Redesigning a nanobody against endo alpha-1,4 polygalactosaminidase

The surface that this nanobody covers on its target, an actinomycete endo alpha-1,4 polygalactosaminidase, is a patchwork of loops, helices and short stretches of strand. It presents many acidic side chains, interspersed with polar and hydrophobic ones. All the structures and binding outcomes described here come from computation, and none has been measured.

The target sequence, which may be one domain of the enzyme, is: MRVGRSAVEADNPDSYTRSGGRLTESQALAFATLLTARAHRSGLAIGQKNGADLAAAGKRTVGFDFAVVEECQVYDECAAYTDVYGRQVYEIEYTDNGRSAYAEACAAQGRSISVTLRDRDVVPRGAAGYVNRHC

The starting nanobody sequence is: QVQLVESGGGLVRPGGSLRLSCAASGSVSSIIGTGWYRQAPGKQRELVARITRSGKIAYADSVKGRFTISRDNAKNAVYLQMNSLKPEDTAVYYCNARDSGWDRPSYWGQGTQVTVSS

Here is the predicted structure of the unmutated complex.
């Protein structure tokens, strides 16, 4: 394992504009490619956040190294990520979706990828309602 | 942008029924799932029922067999039929829709009160 490697997550490339419009897919991919190029020049790994329909382009065209994905078990999207990123998928499930969603995620992919359960509001450790579990 | 409008809440006696409706408008073709959450005073919000774009349905254990979620794609609407209501079902019920895309925006309605009381 490479010690000291840092990683970043590209948030909101397709919601960049504040005028209420969305970027075109092509513009979003182009912007994300600038981010990955910058991260890679600095020796950082960089991952996409969500975006199941764009995972193949994210890896092959944009150059993302991993995926952080919210609720892929709940929305039946986990294979869309793992088919592209293999084991480099970091799954987050939330407590307000019920107990069985996390249990099912753990059974389905917990031996191959990271599966984390968090409280929906992602409160700090020590605050009321904090949940952080791994399988 | 997606806007969600809930209707159908109210006061009913135990054993009664209500049907909640959630109508979606705006950029609805990107929605990957729609569902109902509820929050009672002093409790955390919890899932009640959800239907995904692929047709996967989930229910909270406490409502299985009593509640039924359904979808009408022509009307961009999702319904929650609530039968055999119990005082424990008293809560504000929120419609939620999750968008596709890398940001995964979530849209919430304003909520509709359901009160089950004798």
């Amino acid at each position: 394992m490479r010690v000291g490697r840092s990683a970043v997550e590209a948030d909101n490339p397709d919601s960049y504009t504040r005028s209420g419009g969305r970027l075109t897919e092509s513009q979003a991919l182009a912007f994300a490619t600038l981010l990955t190029a910058r991260a890679h020049r600095s020796g950082l790994a960089i991952g996409q956040k969500n975006g199941a329909d764009l995972a193949a382009a994210g890896k092959r065209t944009v150059g993302f190294d991993f995926a952080v994905v919210e609720e892929c078990q709940v929305y039946d999207e986990c294979a869309a990520y793992t088919d592209v990123y293999g084991r480099q998928v970091y799954e987050i499930e939330y407590t307000d979706n019920g107990r069985s969603a996390y249990a099912e995620a753990c059974a389905a992919q917990g031996r191959s990828i990271s599966v984390t359960l968090r409280d929906r509001d992602v409160v700090p450790r020590g605050a009321a309602g904090y949940v952080n579990r791994h399988c | 942008q997606v806007q969600l409008v809930e209707s159908g809440g109210g006061l009913v006696r135990p054993g009664g029924s209500l049907r909640l409706s959630c109508a979606a408008s705006g950029s609805v073709s990107s929605i990957i799932g729609t569902g109902w959450y509820r929050q009672a005073p002093g409790k955390q919000r919890e899932l009640v029922a959800r239907i995904t774009r692929s047709g996967k349905i989930a229910y909270a254990d406490s409502v299985k067999g009593r509640f039924t979620i359904s979808r009408d794609n022509a009307k961009n609407a999702v319904y929650l039929q609530m039968n055999s209501l119990k005082p424990e079902d008293t809560a504000v019920y929120y419609c939620n829709a999750r968008d596709s895309g890398w940001d995964r925006p979530s849209y919430w309605g304003q909520g509709t009160q359901v009160t089950v009381s004798s």

Residues are numbered sequentially along each chain, without an antibody numbering scheme. Mutations are always in the binder, and each trial is made from, and compared with, the best design so far.

Trial 1 makes the mutation G33Y in CDR1, where the glycine only grazes target Y75. Predicted recognition of the target is poorer in this variant. The tyrosine packs against target V74 and Y75, but binder R50 loses its packing on Y75 and shifts its hydrogen bond with target N97 to that residue's backbone. The added bulk probably crowds an existing arrangement, and the glycine stays.

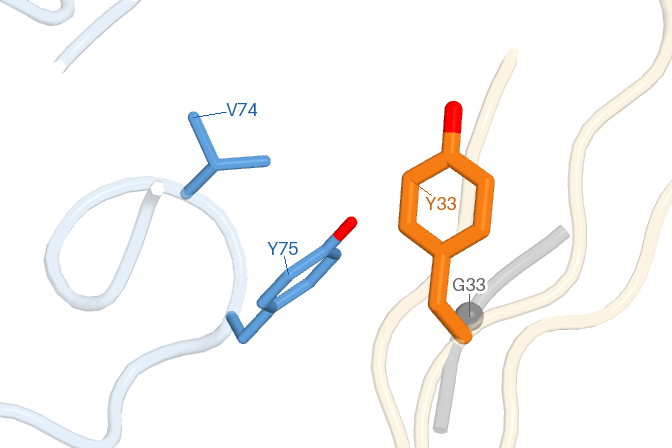
G33Y beside target V74 and Y75, with the old side chain in gray, the new in orange and target residues in blue. Only one of the repeated predictions is pictured each time, with dashes for its possible hydrogen bonds; the text follows the consensus of the predictions, so the two can differ.

Trial 2 reverses a charge in CDR2 with R53E, replacing an arginine that forms a salt bridge with target D53. Compared with the best design so far, it produces about equivalent predicted binding. The glutamate finds no lasting partner, while binder D103 picks up a contact with target D11. The bridge may be worth little, as solvent-exposed ion pairs often are. The mutation is not kept.

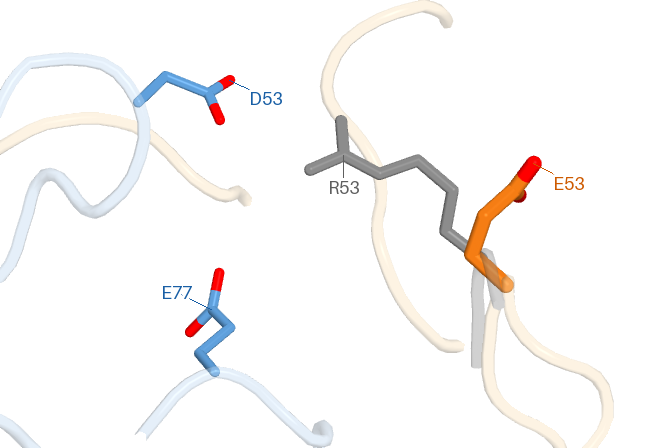
R53E with target D53 and E77.

Trial 3 tests G101N in CDR3, at a glycine that brushes target D14, N50 and G51. Predicted affinity is essentially conserved. The asparagine also makes only glancing contacts, although binder S100 gains a backbone hydrogen bond with target G51. There seems to be room for a side chain here but little reward, and the glycine is retained.

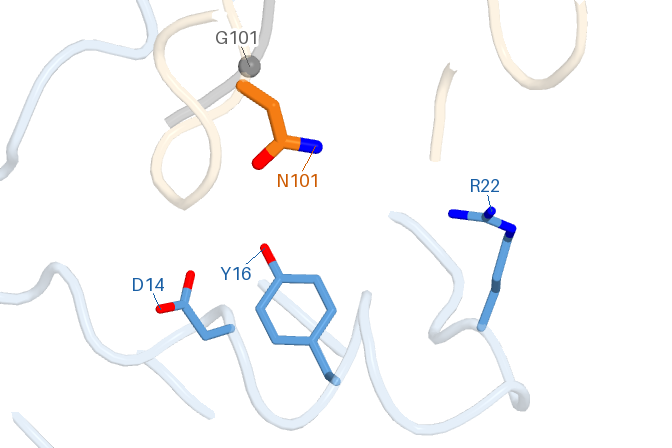
G101N with target D14, Y16 and R22.

Trial 4 introduces D99A, removing a CDR3 aspartate that has no stable contact with the target. The calculations indicate that this favors complex formation. The alanine has no partner either, but binder R104 now packs on target E70 and E71 and binder S54 on target D76, while binder Y37 loses its hydrogen bond to target N97. The benefit is presumably indirect: shedding a negative charge may ease the approach to an acidic surface, or let the loop settle differently. D99A is carried forward.

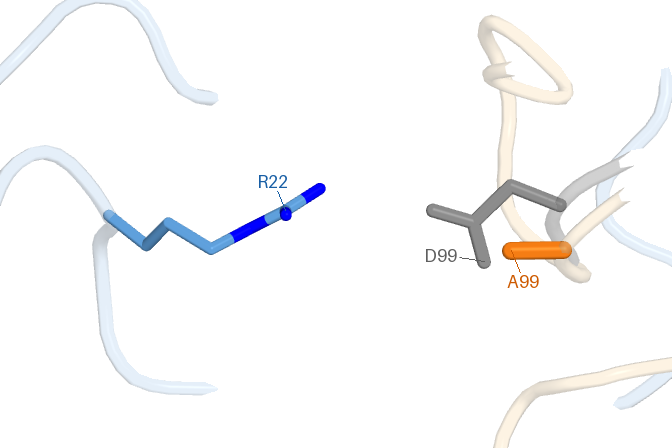
D99A with target R22.

Trial 5 makes R98M in CDR3, where the arginine packs on target Y75 and lies near the like charge of target R120. The modelled association seems to hold. Methionine preserves the packing without the charge, suggesting that the nonpolar length of the side chain is what serves here. The best design so far is unchanged.

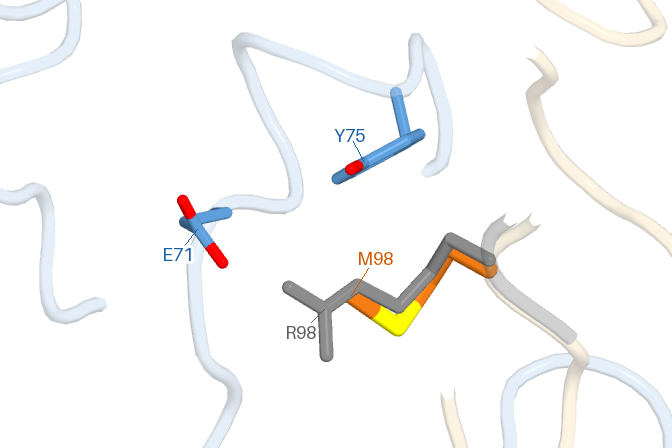
R98M with target E71 and Y75.

Trial 6 combines I32R/G101S/R104K/P105K. Binder I32 packs on target Y75, G101 skims target N50 and G51, and P105 has no regular partner. Binder R104 lies against target N50 and forms salt bridges with target E70 and E71. The variant is predicted to recognize the target less well. R32 gains a salt bridge to target E77 in place of the Y75 packing, and S101 makes a backbone hydrogen bond with target G51. K104, however, loses both bridges and sits near the positive target K49. Added positive charge is apparently not enough on this acidic surface, although no single mutation can be blamed. The set is discarded.

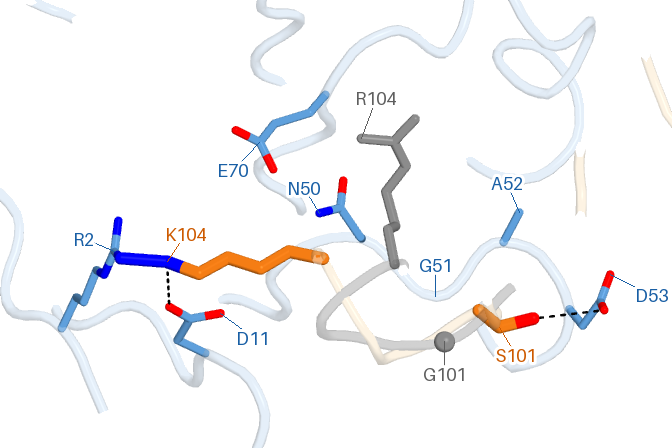
R104K and G101S with target R2, D11, N50, G51, A52, D53 and E70.

Trial 7 tests K56W/S100Y/W102S. Binder K56 hydrogen-bonds to the backbone of target Q73, S100 lightly touches target D53, and W102 nestles among target P13, L29, A32, G51 and L54. Together the mutations produce far looser predicted binding. The complex cannot be modelled with confidence, so there are no new contacts to interpret. A serine would leave the largely hydrophobic site around position 102 unfilled, but the two new aromatic residues could also interfere. None is adopted.

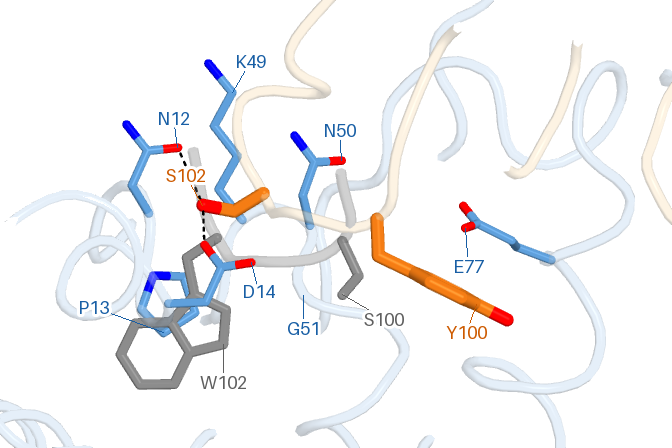
W102S and S100Y with target N12, P13, D14, K49, N50, G51 and E77.

Trial 8 introduces T52V/R98M/W102F/P105I. Binder T52 and R98 both rest on target Y75, W102 fills its hydrophobic site, and P105 makes no persistent contact. Predicted affinity is improved. V52 and M98 continue to pack on target Y75, now with nonpolar side chains well suited to an aromatic ring. F102 keeps target P13, G51 and L54 as neighbors and adds Q48 and D14, while I105 still has no partner. Since R98M was neutral alone, the gain probably involves the other mutations, but it cannot be divided among them. All four are carried forward.

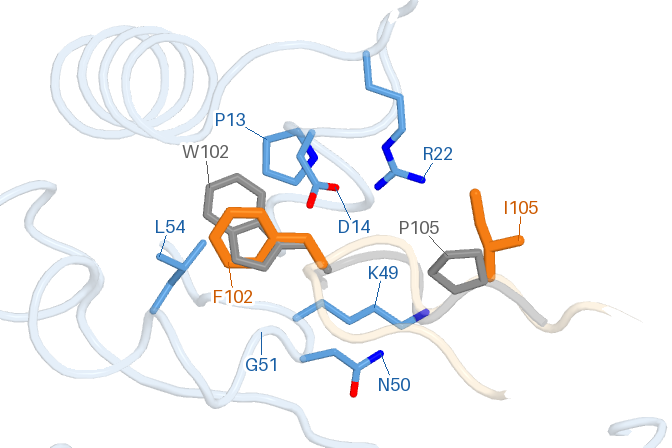
W102F and P105I with target P13, D14, R22, K49, N50, G51 and L54.

Trial 9 makes R50E/S54H/F102W/D103E. Binder R50 packs on target V74 and Y75, S54 hydrogen-bonds to target D76, F102 occupies the site by target P13 and L54, and D103 touches target N12. By calculation, the combination strongly disfavors complex formation. E50 scarcely reaches V74 or Y75, H54 bonds to the backbone of D76, W102 spreads more widely through its site, and E103 touches target N12 and S15. Tryptophan was accommodated in earlier designs, so R50E is a likelier culprit, since it gives up packing and brings negative charge to an acidic region. The set is rejected.

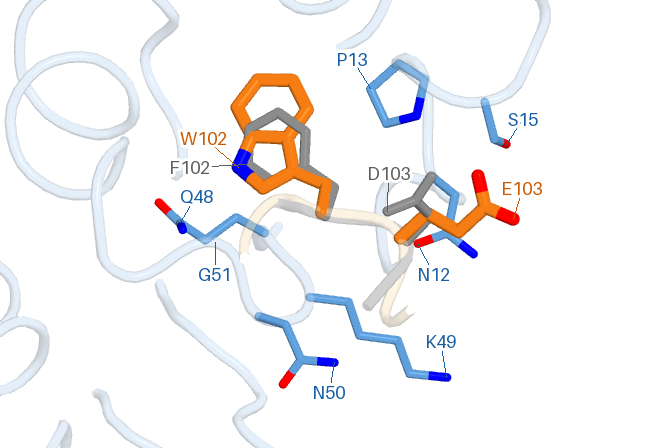
F102W and D103E with target N12, P13, S15, Q48, K49, N50 and G51.

Trial 10 combines G33L/V52F/F102R/I105T. Binder G33 and V52 adjoin target Y75, F102 sits in its hydrophobic site, and I105 lacks a steady partner. The predicted association seems to deteriorate sharply, and no reliable binding geometry emerges. Extra bulk beside target Y75 and a charge in the hydrophobic site are both plausible causes, which this trial cannot separate. The mutations are dropped.

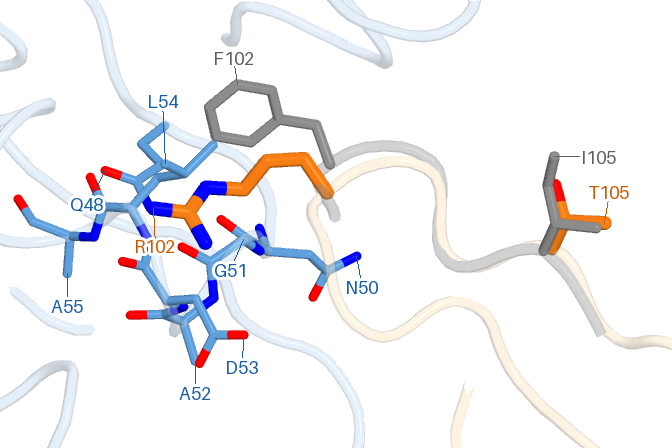
F102R and I105T, overlaid on the earlier design's pose, with target Q48, N50, G51, A52, D53, L54 and A55.

Trial 11 tests R50Y/R53I/S100M. At this stage binder R50 lies against target V74 and Y75, R53 forms salt bridges with target D53 and E77, and S100 hydrogen-bonds to target D53. Predicted recognition is far poorer, and the binder's placement becomes uncertain. R53 was dispensable in trial 2, though in a different background, so some suspicion again falls on replacing R50. The combined loss of polar contacts could also be responsible. The set is not kept.

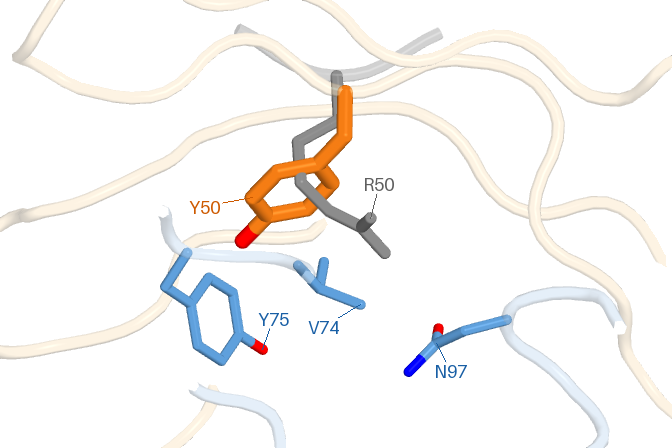
R50Y with target V74, Y75 and N97.

Trial 12 introduces T34I/S54T/A58G. Of the three binder residues, only S54 holds a steady contact, packing on and hydrogen-bonding to target D76. The mutations produce tighter predicted binding than the best design so far. T54 maintains both interactions, while I34 and G58 have no direct partners. In the binder framework, Y37 regains its hydrogen bond to target N97, and L47 packs on N97 and forms a backbone hydrogen bond with target D96. The mutations may therefore act by adjusting how the framework sits. All three are carried forward.

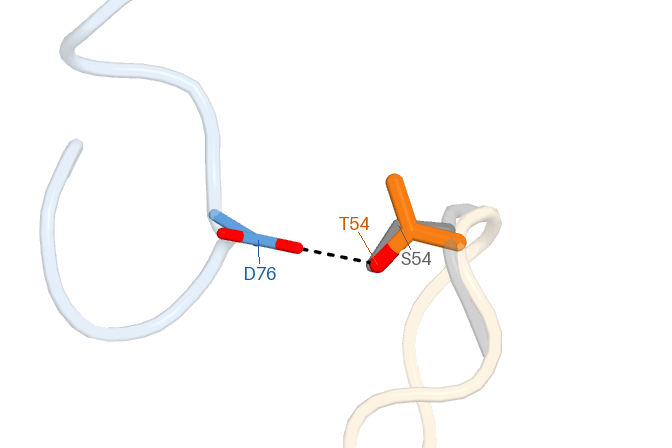
S54T with target D76.

Trial 13 makes R104F, replacing the arginine that packs on target N50, E70 and E71 and pairs with both glutamates. Predicted affinity is compromised. Phenylalanine touches the same residues and reaches target Y75 as well, but it cannot form salt bridges. Extra packing apparently does not compensate for leaving the carboxylates without their partner, so the arginine stays.

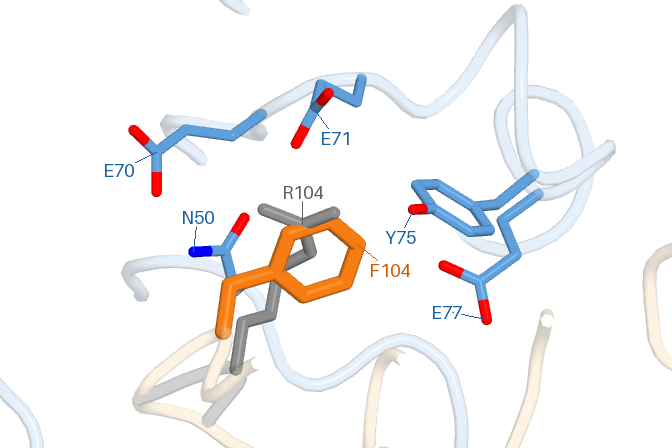
R104F with target N50, E70, E71, Y75 and E77.

Trial 14 combines I32M/V52A/D103E. Binder I32 and V52 pack on target Y75, and D103 just brushes target D11 and N12. The calculations indicate that these changes disfavor complex formation. M32 contacts target E77 instead of Y75, and the smaller A52 still touches Y75. E103 gains a salt bridge with target R18 and a backbone hydrogen bond to target D14, but lies near D14's negative charge. Binder R50 also loses its hydrogen bond to target N97. Thinner packing around Y75 may outweigh the new bridge, and the set is discarded.

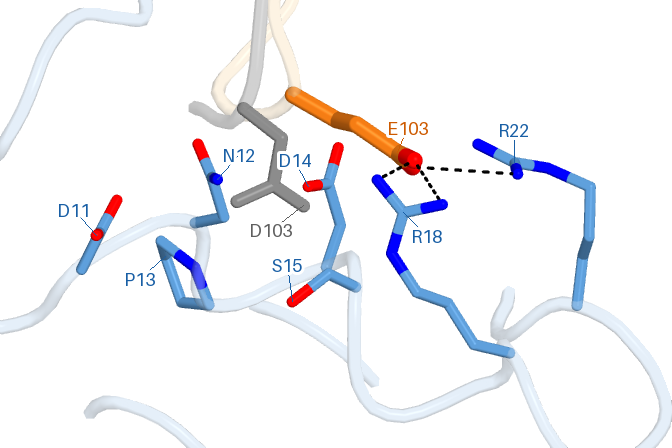
D103E with target D11, N12, P13, D14, S15, R18 and R22.

Trial 15 tests G33L/T54S/F102Y/D103N. Binder G33 grazes target Y75, T54 bonds to target D76, F102 fills its hydrophobic site, and D103 skims target D11 and N12. The modelled association seems to weaken greatly. Locally little looks amiss: L33 packs on Y75, S54 keeps the bond to D76, Y102 adds target F64, and N103 touches target N12 and D14. Yet binder I32 leaves Y75, and the framework hydrogen bonds to target D96 and N97 disappear, suggesting a disturbance across the interface. None of the mutations is retained.

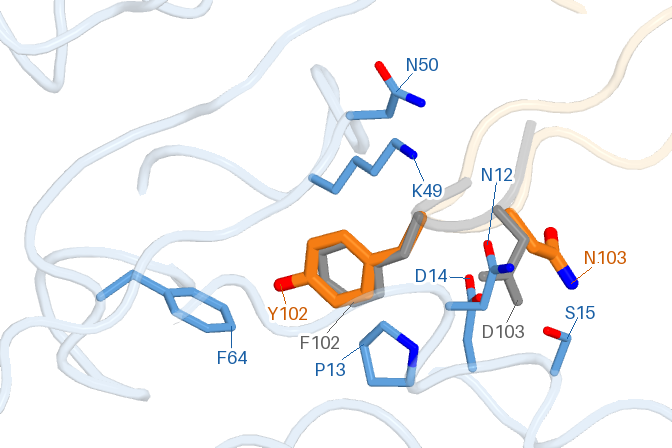
F102Y and D103N with target N12, P13, D14, S15, K49, N50 and F64.

Trial 16 makes G33L alone, at the glycine bordering target Y75. Predicted recognition of the target is much poorer. Leucine packs on Y75 and binder R104 gains a salt bridge with target E77, but binder Y37 and L47 lose their hold on target D96 and N97. This mutation could by itself account for the outcomes of trials 10 and 15. Taken with G33Y, it suggests that a bulky side chain here keeps neighboring parts of the binder from seating properly. The glycine remains.

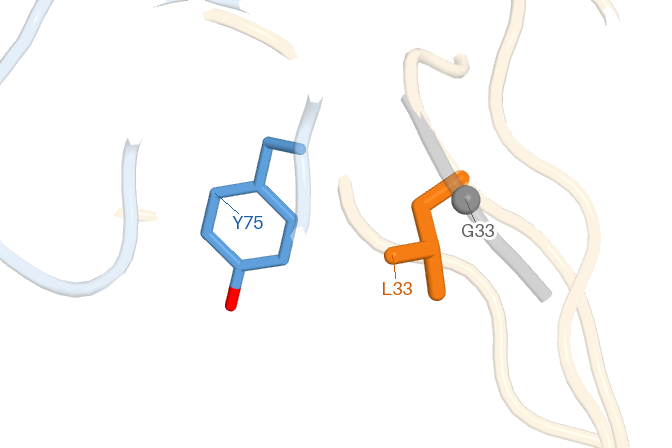
G33L with target Y75.

Trial 17 introduces I32L/K56G/F102L/R104M. Binder I32 packs on target Y75, K56 contacts target Q73 and D76, F102 fills its site, and R104 pairs with target E70 and E71. The combination produces far looser predicted binding. L32 still packs on Y75, but G56 loses its contacts, L102 keeps only target L54, and M104 only target N50. The binder shifts, and its R53 loses its salt bridges. Several anchors are probably weakened at once, and the set is rejected.

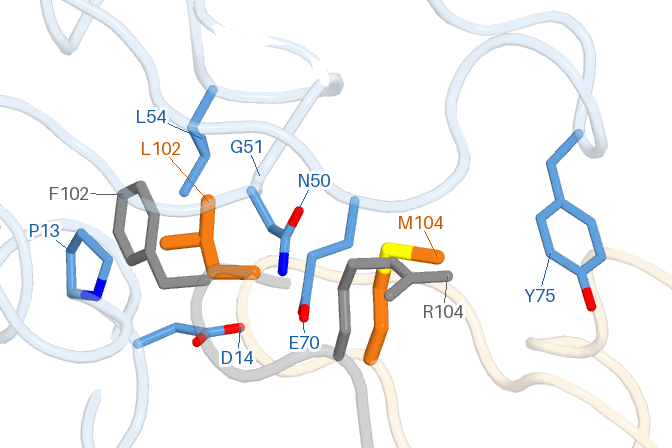
F102L and R104M with target P13, D14, N50, G51, L54, E70 and Y75.

The best design overall is that of trial 12, which differs from the start by T34I/T52V/S54T/A58G/R98M/D99A/W102F/P105I. It is predicted to bind far better than the starting nanobody, with a confidently modelled interface.

Its sequence is: QVQLVESGGGLVRPGGSLRLSCAASGSVSSIIGIGWYRQAPGKQRELVARIVRTGKIGYADSVKGRFTISRDNAKNAVYLQMNSLKPEDTAVYYCNAMASGFDRISYWGQGTQVTVSS

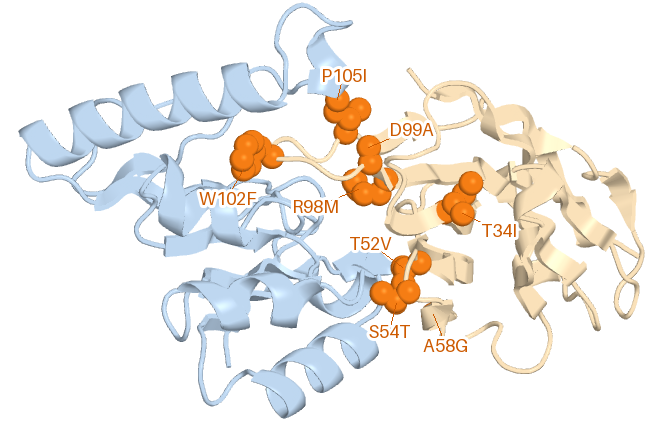
The final complex, with the target in pale blue, the binder in pale orange and side chains that differ from the start as orange spheres.

The predictions favor a binder that surrounds target Y75 with close packing, supplied here by I32, R50, V52 and M98, while keeping glycine at position 33. They favor an aromatic residue at binder position 102, phenylalanine in the best design, for the site lined by target P13, L29, Q48, G51 and L54. They also favor arginine at 104 to pair with target E70 and E71. Supporting contacts come from a small hydroxyl side chain at 54 against target D76, binder K56 against the backbone of target Q73, and framework Y37 and L47 against target D96 and N97.

The clearest things to avoid, by these predictions, are bulk at binder position 33, an aromatic replacement for R104, and the unpaired aspartate at 99. Replacing R50 or putting a nonaromatic residue at 102 also looks risky, although those changes were tested only in combination. A new contact is worth little on this surface if it displaces the ones already in place.